Shaping a nanobody against a MoaD/ThiS family protein

A glutamine in a loop of this MoaD/ThiS family protein meets two of our nanobody's binding loops, CDR1 and CDR2. Nearby, the target offers hydrophobic strand residues, a lysine, a glutamate and a glycine-rich tail.

Target: MNQIIKVKIAASRQWKELEFKAGMRVKDVLETLRYHPASIALTSLNGTQSDENAELKDGDELIFVPSIGGG

Starting nanobody: QVQLQESGGGSVQAGGSLKLSCAASGRFSRLLIIGWFRQAPGQDREFVATIDRGGGTAYADSVKGRFTISRDNAKNTGYLQMNSLKPEDTAVYYCAAVVARADDDGTRDLYWGQGTQVTVSS

Folding the sequences together gives this model.
């Protein structure tokens, strides 16, 4: 059964949904979105600051703010 | 809706200090993460500092040791103390916040302020 992760990039007005798979980490989400982890200044995982190595759970919410860029 | 209002910007000489404030108002239950970003003319907006609700902080390398982020949860306000200012710190400084929406702790979202100008003259 496939579940989802909700993701928002700072400039976006809309949440994206990605398939959740067990063992998935924040860096896997960044790879799918074609962002290098070093380019991210703020990772919010369910409202708490986090990093690229944090393991995700089904239904987690991520907000990313790039280190440089609009938005 | 949530509004973020920056204040405390202005002009100072190099070596001077300023303290920025970011006050949140509107319909929300908690401020989760407060951050500061800045944008100089012709440049992309860049990260400066963040602080989470538990007091954990992060800083851009260019400001470490000179800037201190803090927060007052009772006032829903974040602060950025900027010391030893340099001309390259000249920018519009934007507050950003991740908040929990007012109806519970369910939906989280990111809001931005309108910015406050900091000008550092040599």
């Amino acid at each position: 059964m496939n579940q989802i992760i909700k993701v928002k990039i700072a400039a976006s007005r809309q949440w994206k949904e990605l398939e959740f798979k067990a063992g998935m980490r924040v860096k896997d989400v960044l790879e799918t979105l074609r962002y290098h982890p070093a380019s991210i200044a703020l990772t919010s995982l369910n409202g708490t600051q986090s990093d690229e190595n944090a393991e995700l759970k089904d239904g987690d919410e991520l907000i990313f703010v790039p280190s440089i860029g609009g938005g | 809706q949530v509004q973020l209002q920056e204040s405390g910007g202005g002009s100072v000489q190099a070596g001077g200090s300023l303290k920025l404030s970011c006050a949140a108002s509107g319909r929300f239950s908690r401020l989760l993460i407060i951050g500061w970003f800045r944008q100089a003319p012709g440049q992309d907006r860049e990260f400066v500092a963040t602080i989470d609700r538990g007091g954990g902080t992060a800083y851009a390398d260019s400001v470490k040791g000179r800037f201190t982020i803090s927060r007052d949860n009772a006032k829903n306000t974040g602060y950025l103390q900027m010391n030893s200012l340099k001309p390259e710190d000249t920018a519009v400084y934007y507050c950003a916040a991740v908040v929990a929406r007012a109806d519970d702790d369910g939906t989280r979202d990111l809001y931005w302020g309108q910015g406050t100008q900091v000008t550092v003259s040599s």

All structures and outcomes here are computed rather than measured, so real binding may differ. Numbering runs sequentially along each chain, not by an antibody scheme. Every mutation is in the binder, and each design is built on and compared with the best so far, called the parent.

Problem: Does predicted binding rise after V98L?

Solution: No, it falls sharply. In the parent, V98 of CDR3 rests against target I63. With leucine, the model cannot place the nanobody reliably. Both side chains are hydrophobic, so leucine's extra length or different branching may be the trouble.

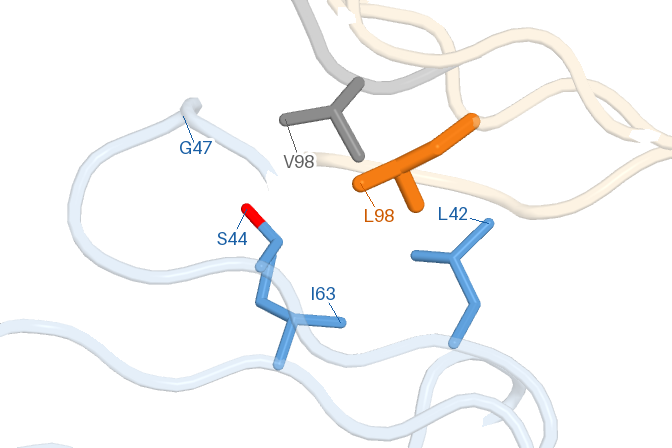
V98L near target L42, S44, G47 and I63, with the old side chain gray, the new one orange and target residues blue. Throughout, dashed lines are the polar contacts of just the one model drawn; the text goes by what most predictions agree on, which may be fewer bonds.

Problem: Is my colleague right that the I33V variant binds more poorly than the parent?

Solution: Yes, far more poorly in the prediction. I33 of CDR1 lies across target L42, S44, G47, T48 and Q49. Valine is only one carbon smaller, yet no dependable complex emerges, suggesting that this patch needs isoleucine's reach.

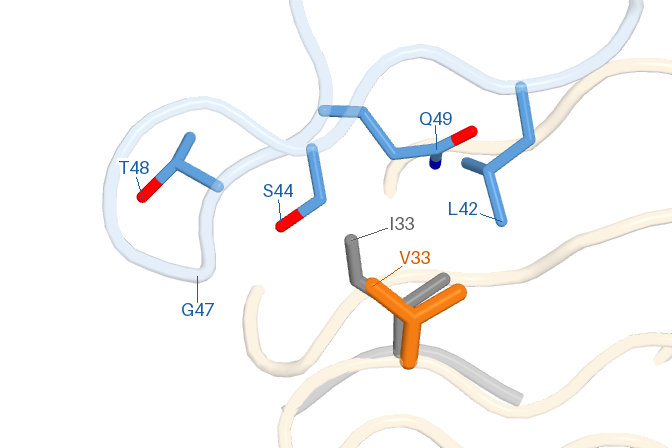
I33V laid onto the parent's pose, with target L42, S44, G47, T48 and Q49.

Problem: How does I33V+V98I alter recognition of the target?

Solution: Predicted recognition becomes much worse. The pair shrinks the side chain facing target L42 and enlarges the one facing target I63, leaving the binding mode uncertain. I33V is already damaging alone, and adding a carbon at binder position 98 does not compensate.

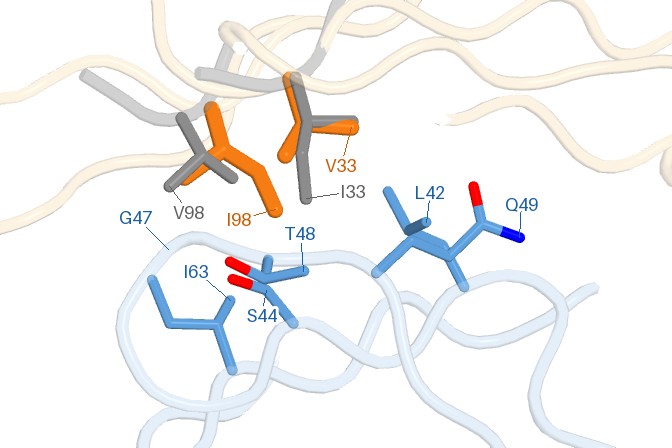
I33V+V98I among target L42, S44, G47, T48, Q49 and I63.

Problem: Does L32Q+T50V raise predicted binding?

Solution: No, it drops steeply. In the parent, L32 of CDR1 touches target G47, while T50 of CDR2 contacts target L42 and hydrogen-bonds to Q49. The mutations add an amide and remove a hydroxyl. No convincing arrangement results, and this design cannot separate their effects.

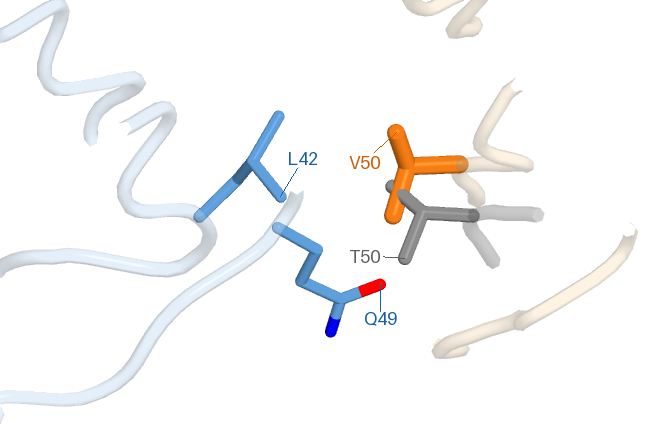
The T50V mutation beside target L42 and Q49.

Problem: My colleague thinks L110K weakens binding. Is that so?

Solution: Yes, the model expects a large loss. L110 of CDR3 sits against target A10 and V65, both nonpolar. The lysine variant has no trustworthy placement, plausibly because burying a charge on this patch is costly.

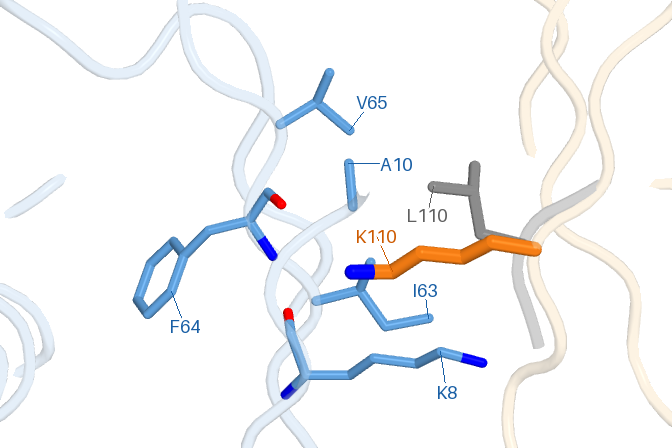
L110K superimposed on the parent's pose, with target K8, A10, I63, F64 and V65.

Problem: What does D52W do to recognition?

Solution: It greatly worsens modelled recognition. The small, acidic D52 of CDR2 lies against target Q49, but with tryptophan the complex is poorly defined. The large ring may crowd the target's loop, though the lost charge could also matter.

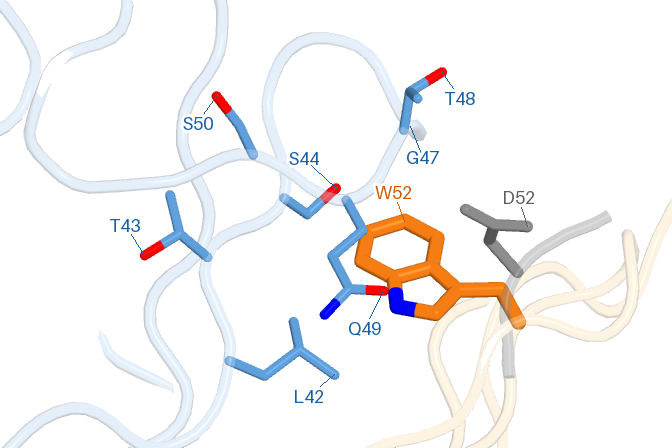
D52W with target L42, T43, S44 and G47 through S50.

Problem: Is binding expected to rise with T50L+L110E?

Solution: No, it is expected to fall a long way. T50L removes the hydroxyl that bonds to target Q49, and L110E brings a charge to target A10 and V65. The model finds no secure fit. This echoes L110K, although either mutation could be responsible.

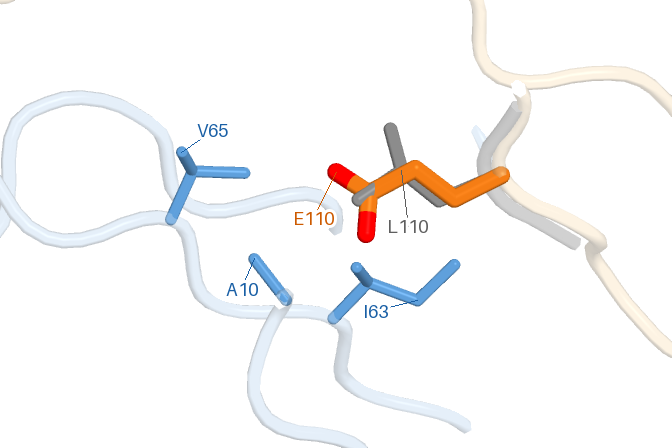
L110E laid onto the parent's pose, beside target A10, I63 and V65.

Problem: Does L32V bind less well than the parent, as my colleague suspects?

Solution: Yes, predicted binding is much weaker. The parent's leucine reaches target G47, whereas valine leaves the docking unresolved. Glycine offers only backbone to touch, and a shorter, purely nonpolar side chain may engage it poorly.

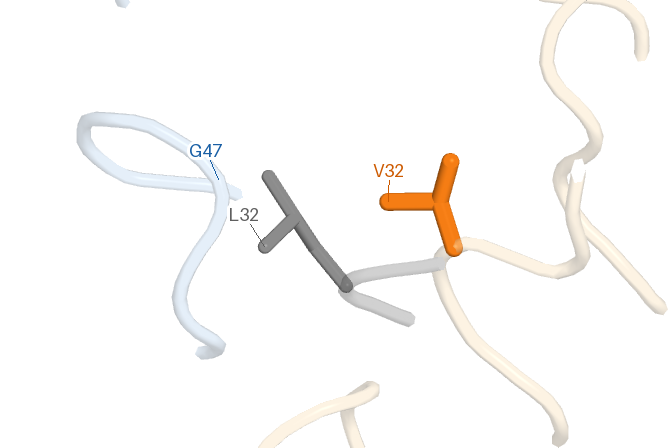
L32V next to target G47.

Problem: How does recognition change with L32N+G56S?

Solution: It improves in the prediction, and this design becomes the parent. N32 keeps leucine's contact with target G47 and adds a hydrogen bond to its backbone. In CDR2, S56 bonds through its own backbone to target Q49, just as glycine does. An amide suits exposed backbone, making N32 the likelier contributor, but neither mutation is tested alone.

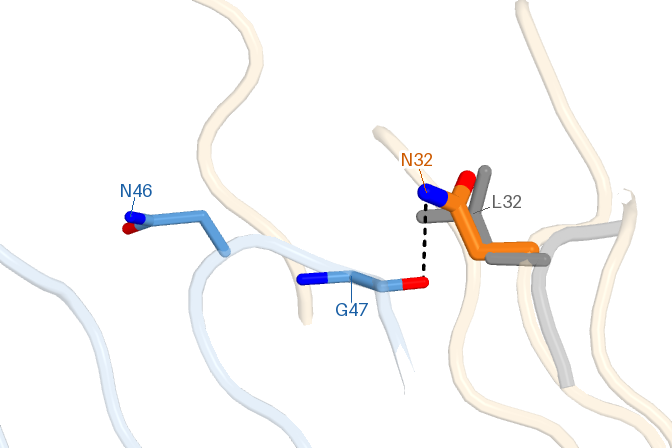
L32N beside target N46 and G47.

Problem: Does D109K increase predicted binding?

Solution: No, it causes a large drop. D109 of CDR3 forms a salt bridge with target K8. Reversing the charge would bring two lysines together, and their repulsion may explain why no reliable complex is found.

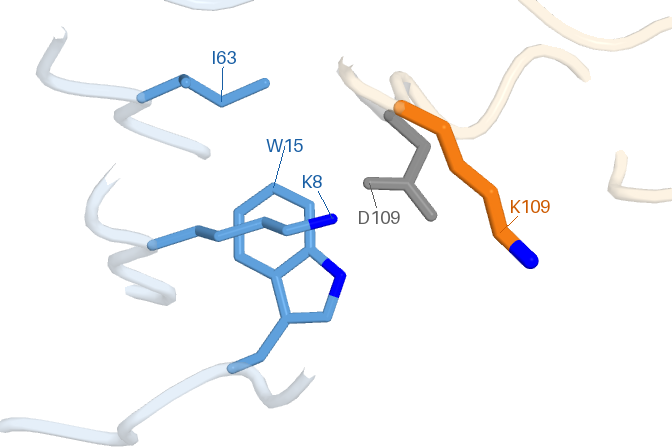
D109K with target K8, W15 and I63.

Problem: My colleague expects poorer binding from I33F. Does the model agree?

Solution: Yes, by a wide margin. Isoleucine's fit against target L42, S44 and the G47 to Q49 loop gives way to an uncertain placement. Since the smaller valine also fares badly, this position appears to need a particular shape as well as hydrophobicity.

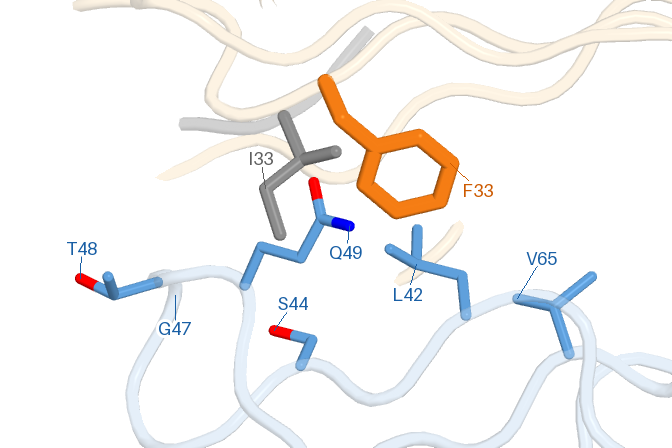
I33F among target L42, S44, G47, T48, Q49 and V65.

Problem: How does A58K affect recognition?

Solution: Modelled recognition improves, and K58 joins N32 and S56 in the parent. A58 of CDR2 only grazes target Q49, while lysine hydrogen-bonds to the backbone of target I40 and A41. Its long side chain probably helps by carrying a donor to carbonyl oxygens that alanine cannot reach.

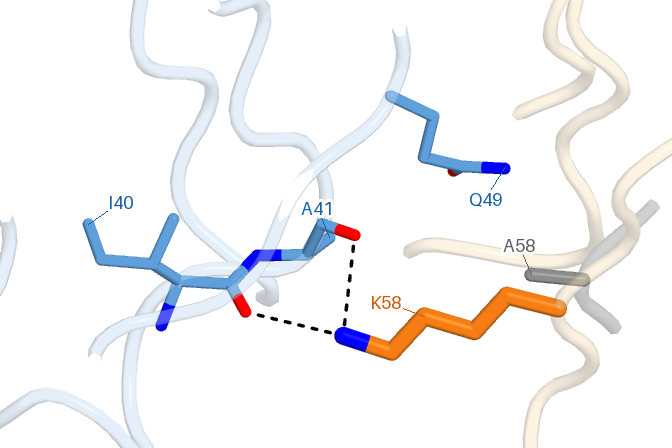
A58K near target I40, A41 and Q49.

Problem: Does computed binding rise after L110M?

Solution: No, it falls. Methionine still touches target A10 and V65, but binder F47 loses its packing against target S67, and binder K58 its bond to target I40. The longer, more flexible side chain may shift how the nanobody sits.

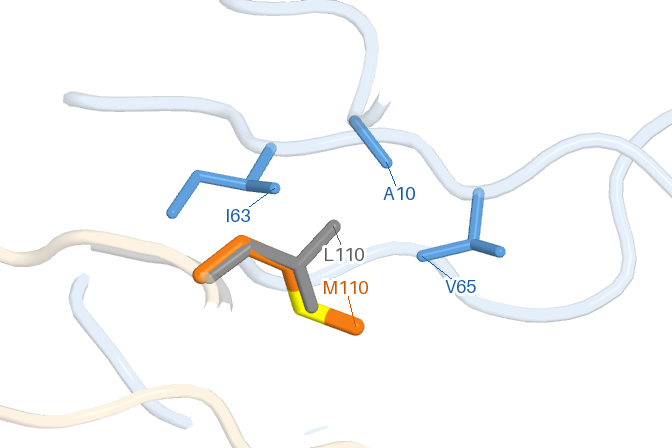
L110M with target A10, I63 and V65.

Problem: Is D109I a weaker binder than the parent, as my colleague believes?

Solution: Yes, it is predicted to be far weaker. Isoleucine only brushes target K8, with no salt bridge, and binder V98 loses contact with target S44 and I63. With both neutral and positive replacements faring badly, the negative charge looks important.

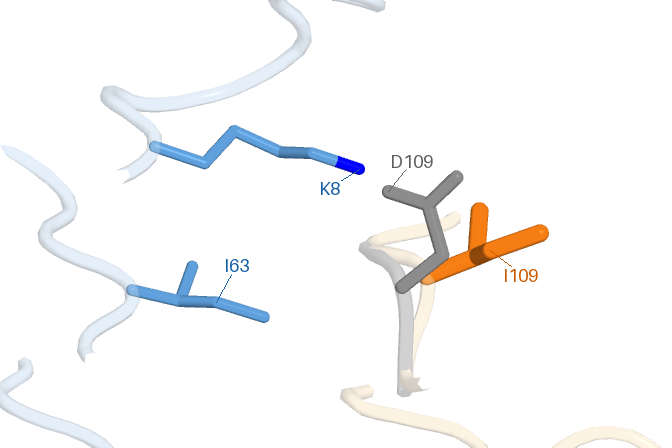
D109I beside target K8 and I63.

Problem: What happens to recognition with R30I?

Solution: It is essentially unchanged in the model, so the parent stays. Neither arginine nor isoleucine at this CDR1 position makes a persistent contact with the target, which probably explains why so large a chemical change matters so little.

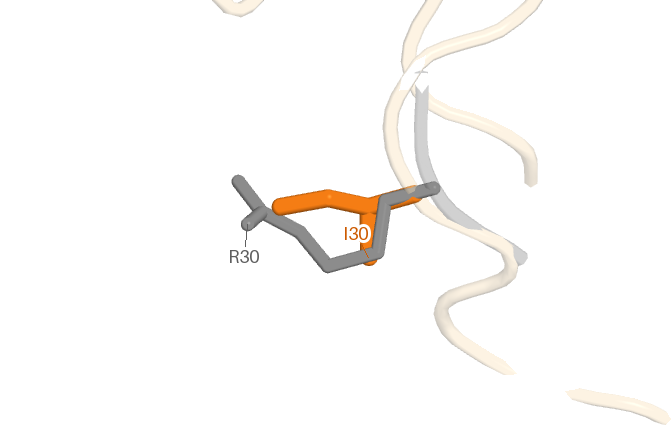
R30I, with no target residue close enough to draw.

Problem: Does T50V on its own lift predicted binding?

Solution: No, it stays about level, and T50 is kept. Valine preserves the contact with target L42 but gives up the hydrogen bond to Q49, so threonine's shape may matter more than its hydroxyl. This also casts suspicion on L32Q in the earlier pair, though the parent has since changed.

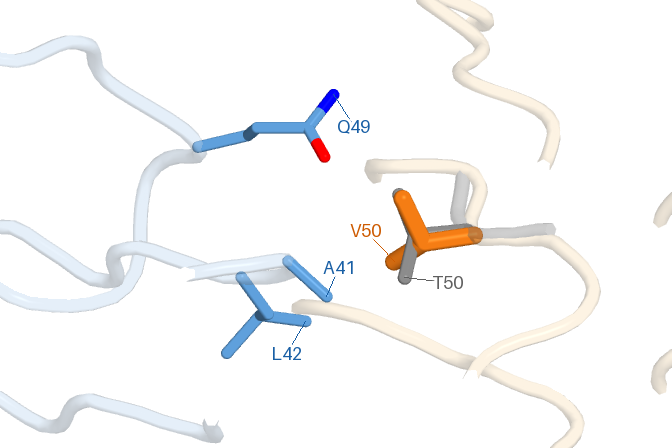
T50V with target A41, L42 and Q49.

Problem: My colleague thinks R108H binds more poorly than the parent. Is that true?

Solution: No, predicted binding is stronger, and the mutation is carried forward. R108 of CDR3 forms a salt bridge with target E61 and a hydrogen bond to the backbone of N46. Histidine trades these for hydrogen bonds to E61 through both its side chain and its backbone, while staying against target N46, G47 and E61.

The compact ring may suit this corner better than a long arginine. The gain comes even though binder I33 loses contact with target G47 and T48, and binder D52 with target Q49.

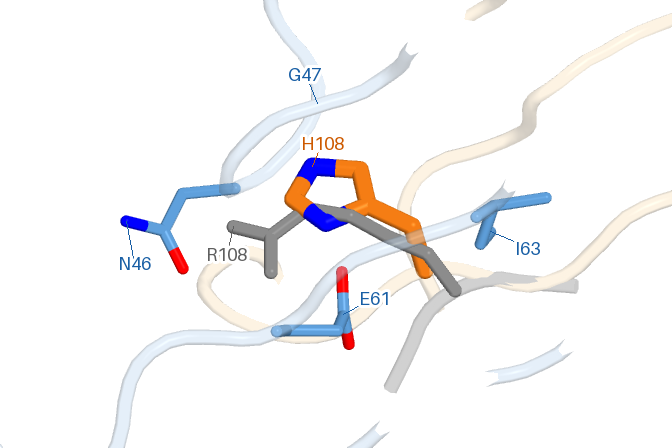
R108H near target N46, G47, E61 and I63.

Problem: How does T107Q alter recognition?

Solution: Predicted recognition is about the same, and the parent is retained. T107 of CDR3 only skims target E61. Glutamine also reaches toward target K6, but both contacts are marginal, apparently too faint to matter.

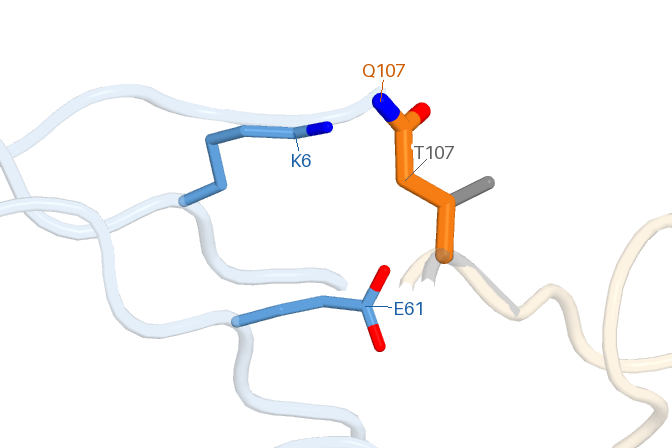
T107Q beside target K6 and E61.

The best design overall is L32N+G56S+A58K+R108H. It is predicted to bind far better than the starting nanobody, and its interface is modelled with confidence.

Final nanobody: QVQLQESGGGSVQAGGSLKLSCAASGRFSRLNIIGWFRQAPGQDREFVATIDRGGSTKYADSVKGRFTISRDNAKNTGYLQMNSLKPEDTAVYYCAAVVARADDDGTHDLYWGQGTQVTVSS

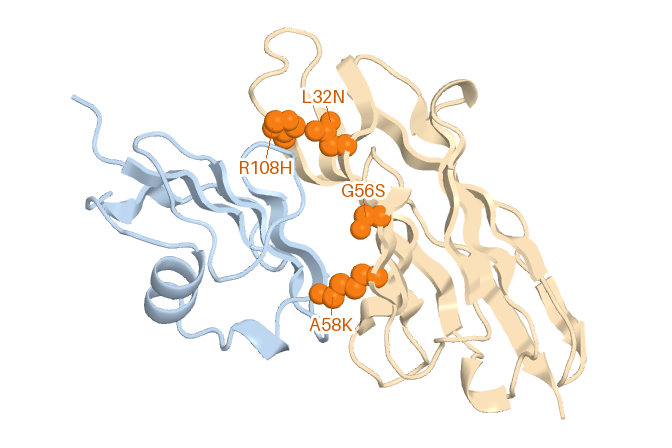
The final complex, with the target pale blue, the binder pale orange and side chains that differ from the start as orange spheres.

So what does this target want? The predictions favor closely fitted hydrophobic side chains over its strands: binder I33 against target L42, S44 and Q49, binder V98 against target S44, and binder L110 against target A10, I63 and V65. The nanobody's framework, left unmutated throughout, also takes part. Its F37 and W112 touch target V65, while its R45 and F47 pair backbone to backbone with G69 and S67 in the target's tail.

Around that core, the predictions favor polar partners on the binder: asparagine at 32 for the backbone of target G47 (introduced together with S56), lysine at 58 for the backbone of target A41, histidine at 108 for target E61, and aspartate at 109 for target K8. Binder positions 30, 50 and 107 accept isoleucine, valine and glutamine respectively, without benefit.

The changes the predictions disfavor are resizing I33, leucine at 98, valine at 32, tryptophan at 52, a charge or even methionine at 110, and loss of the acid at 109.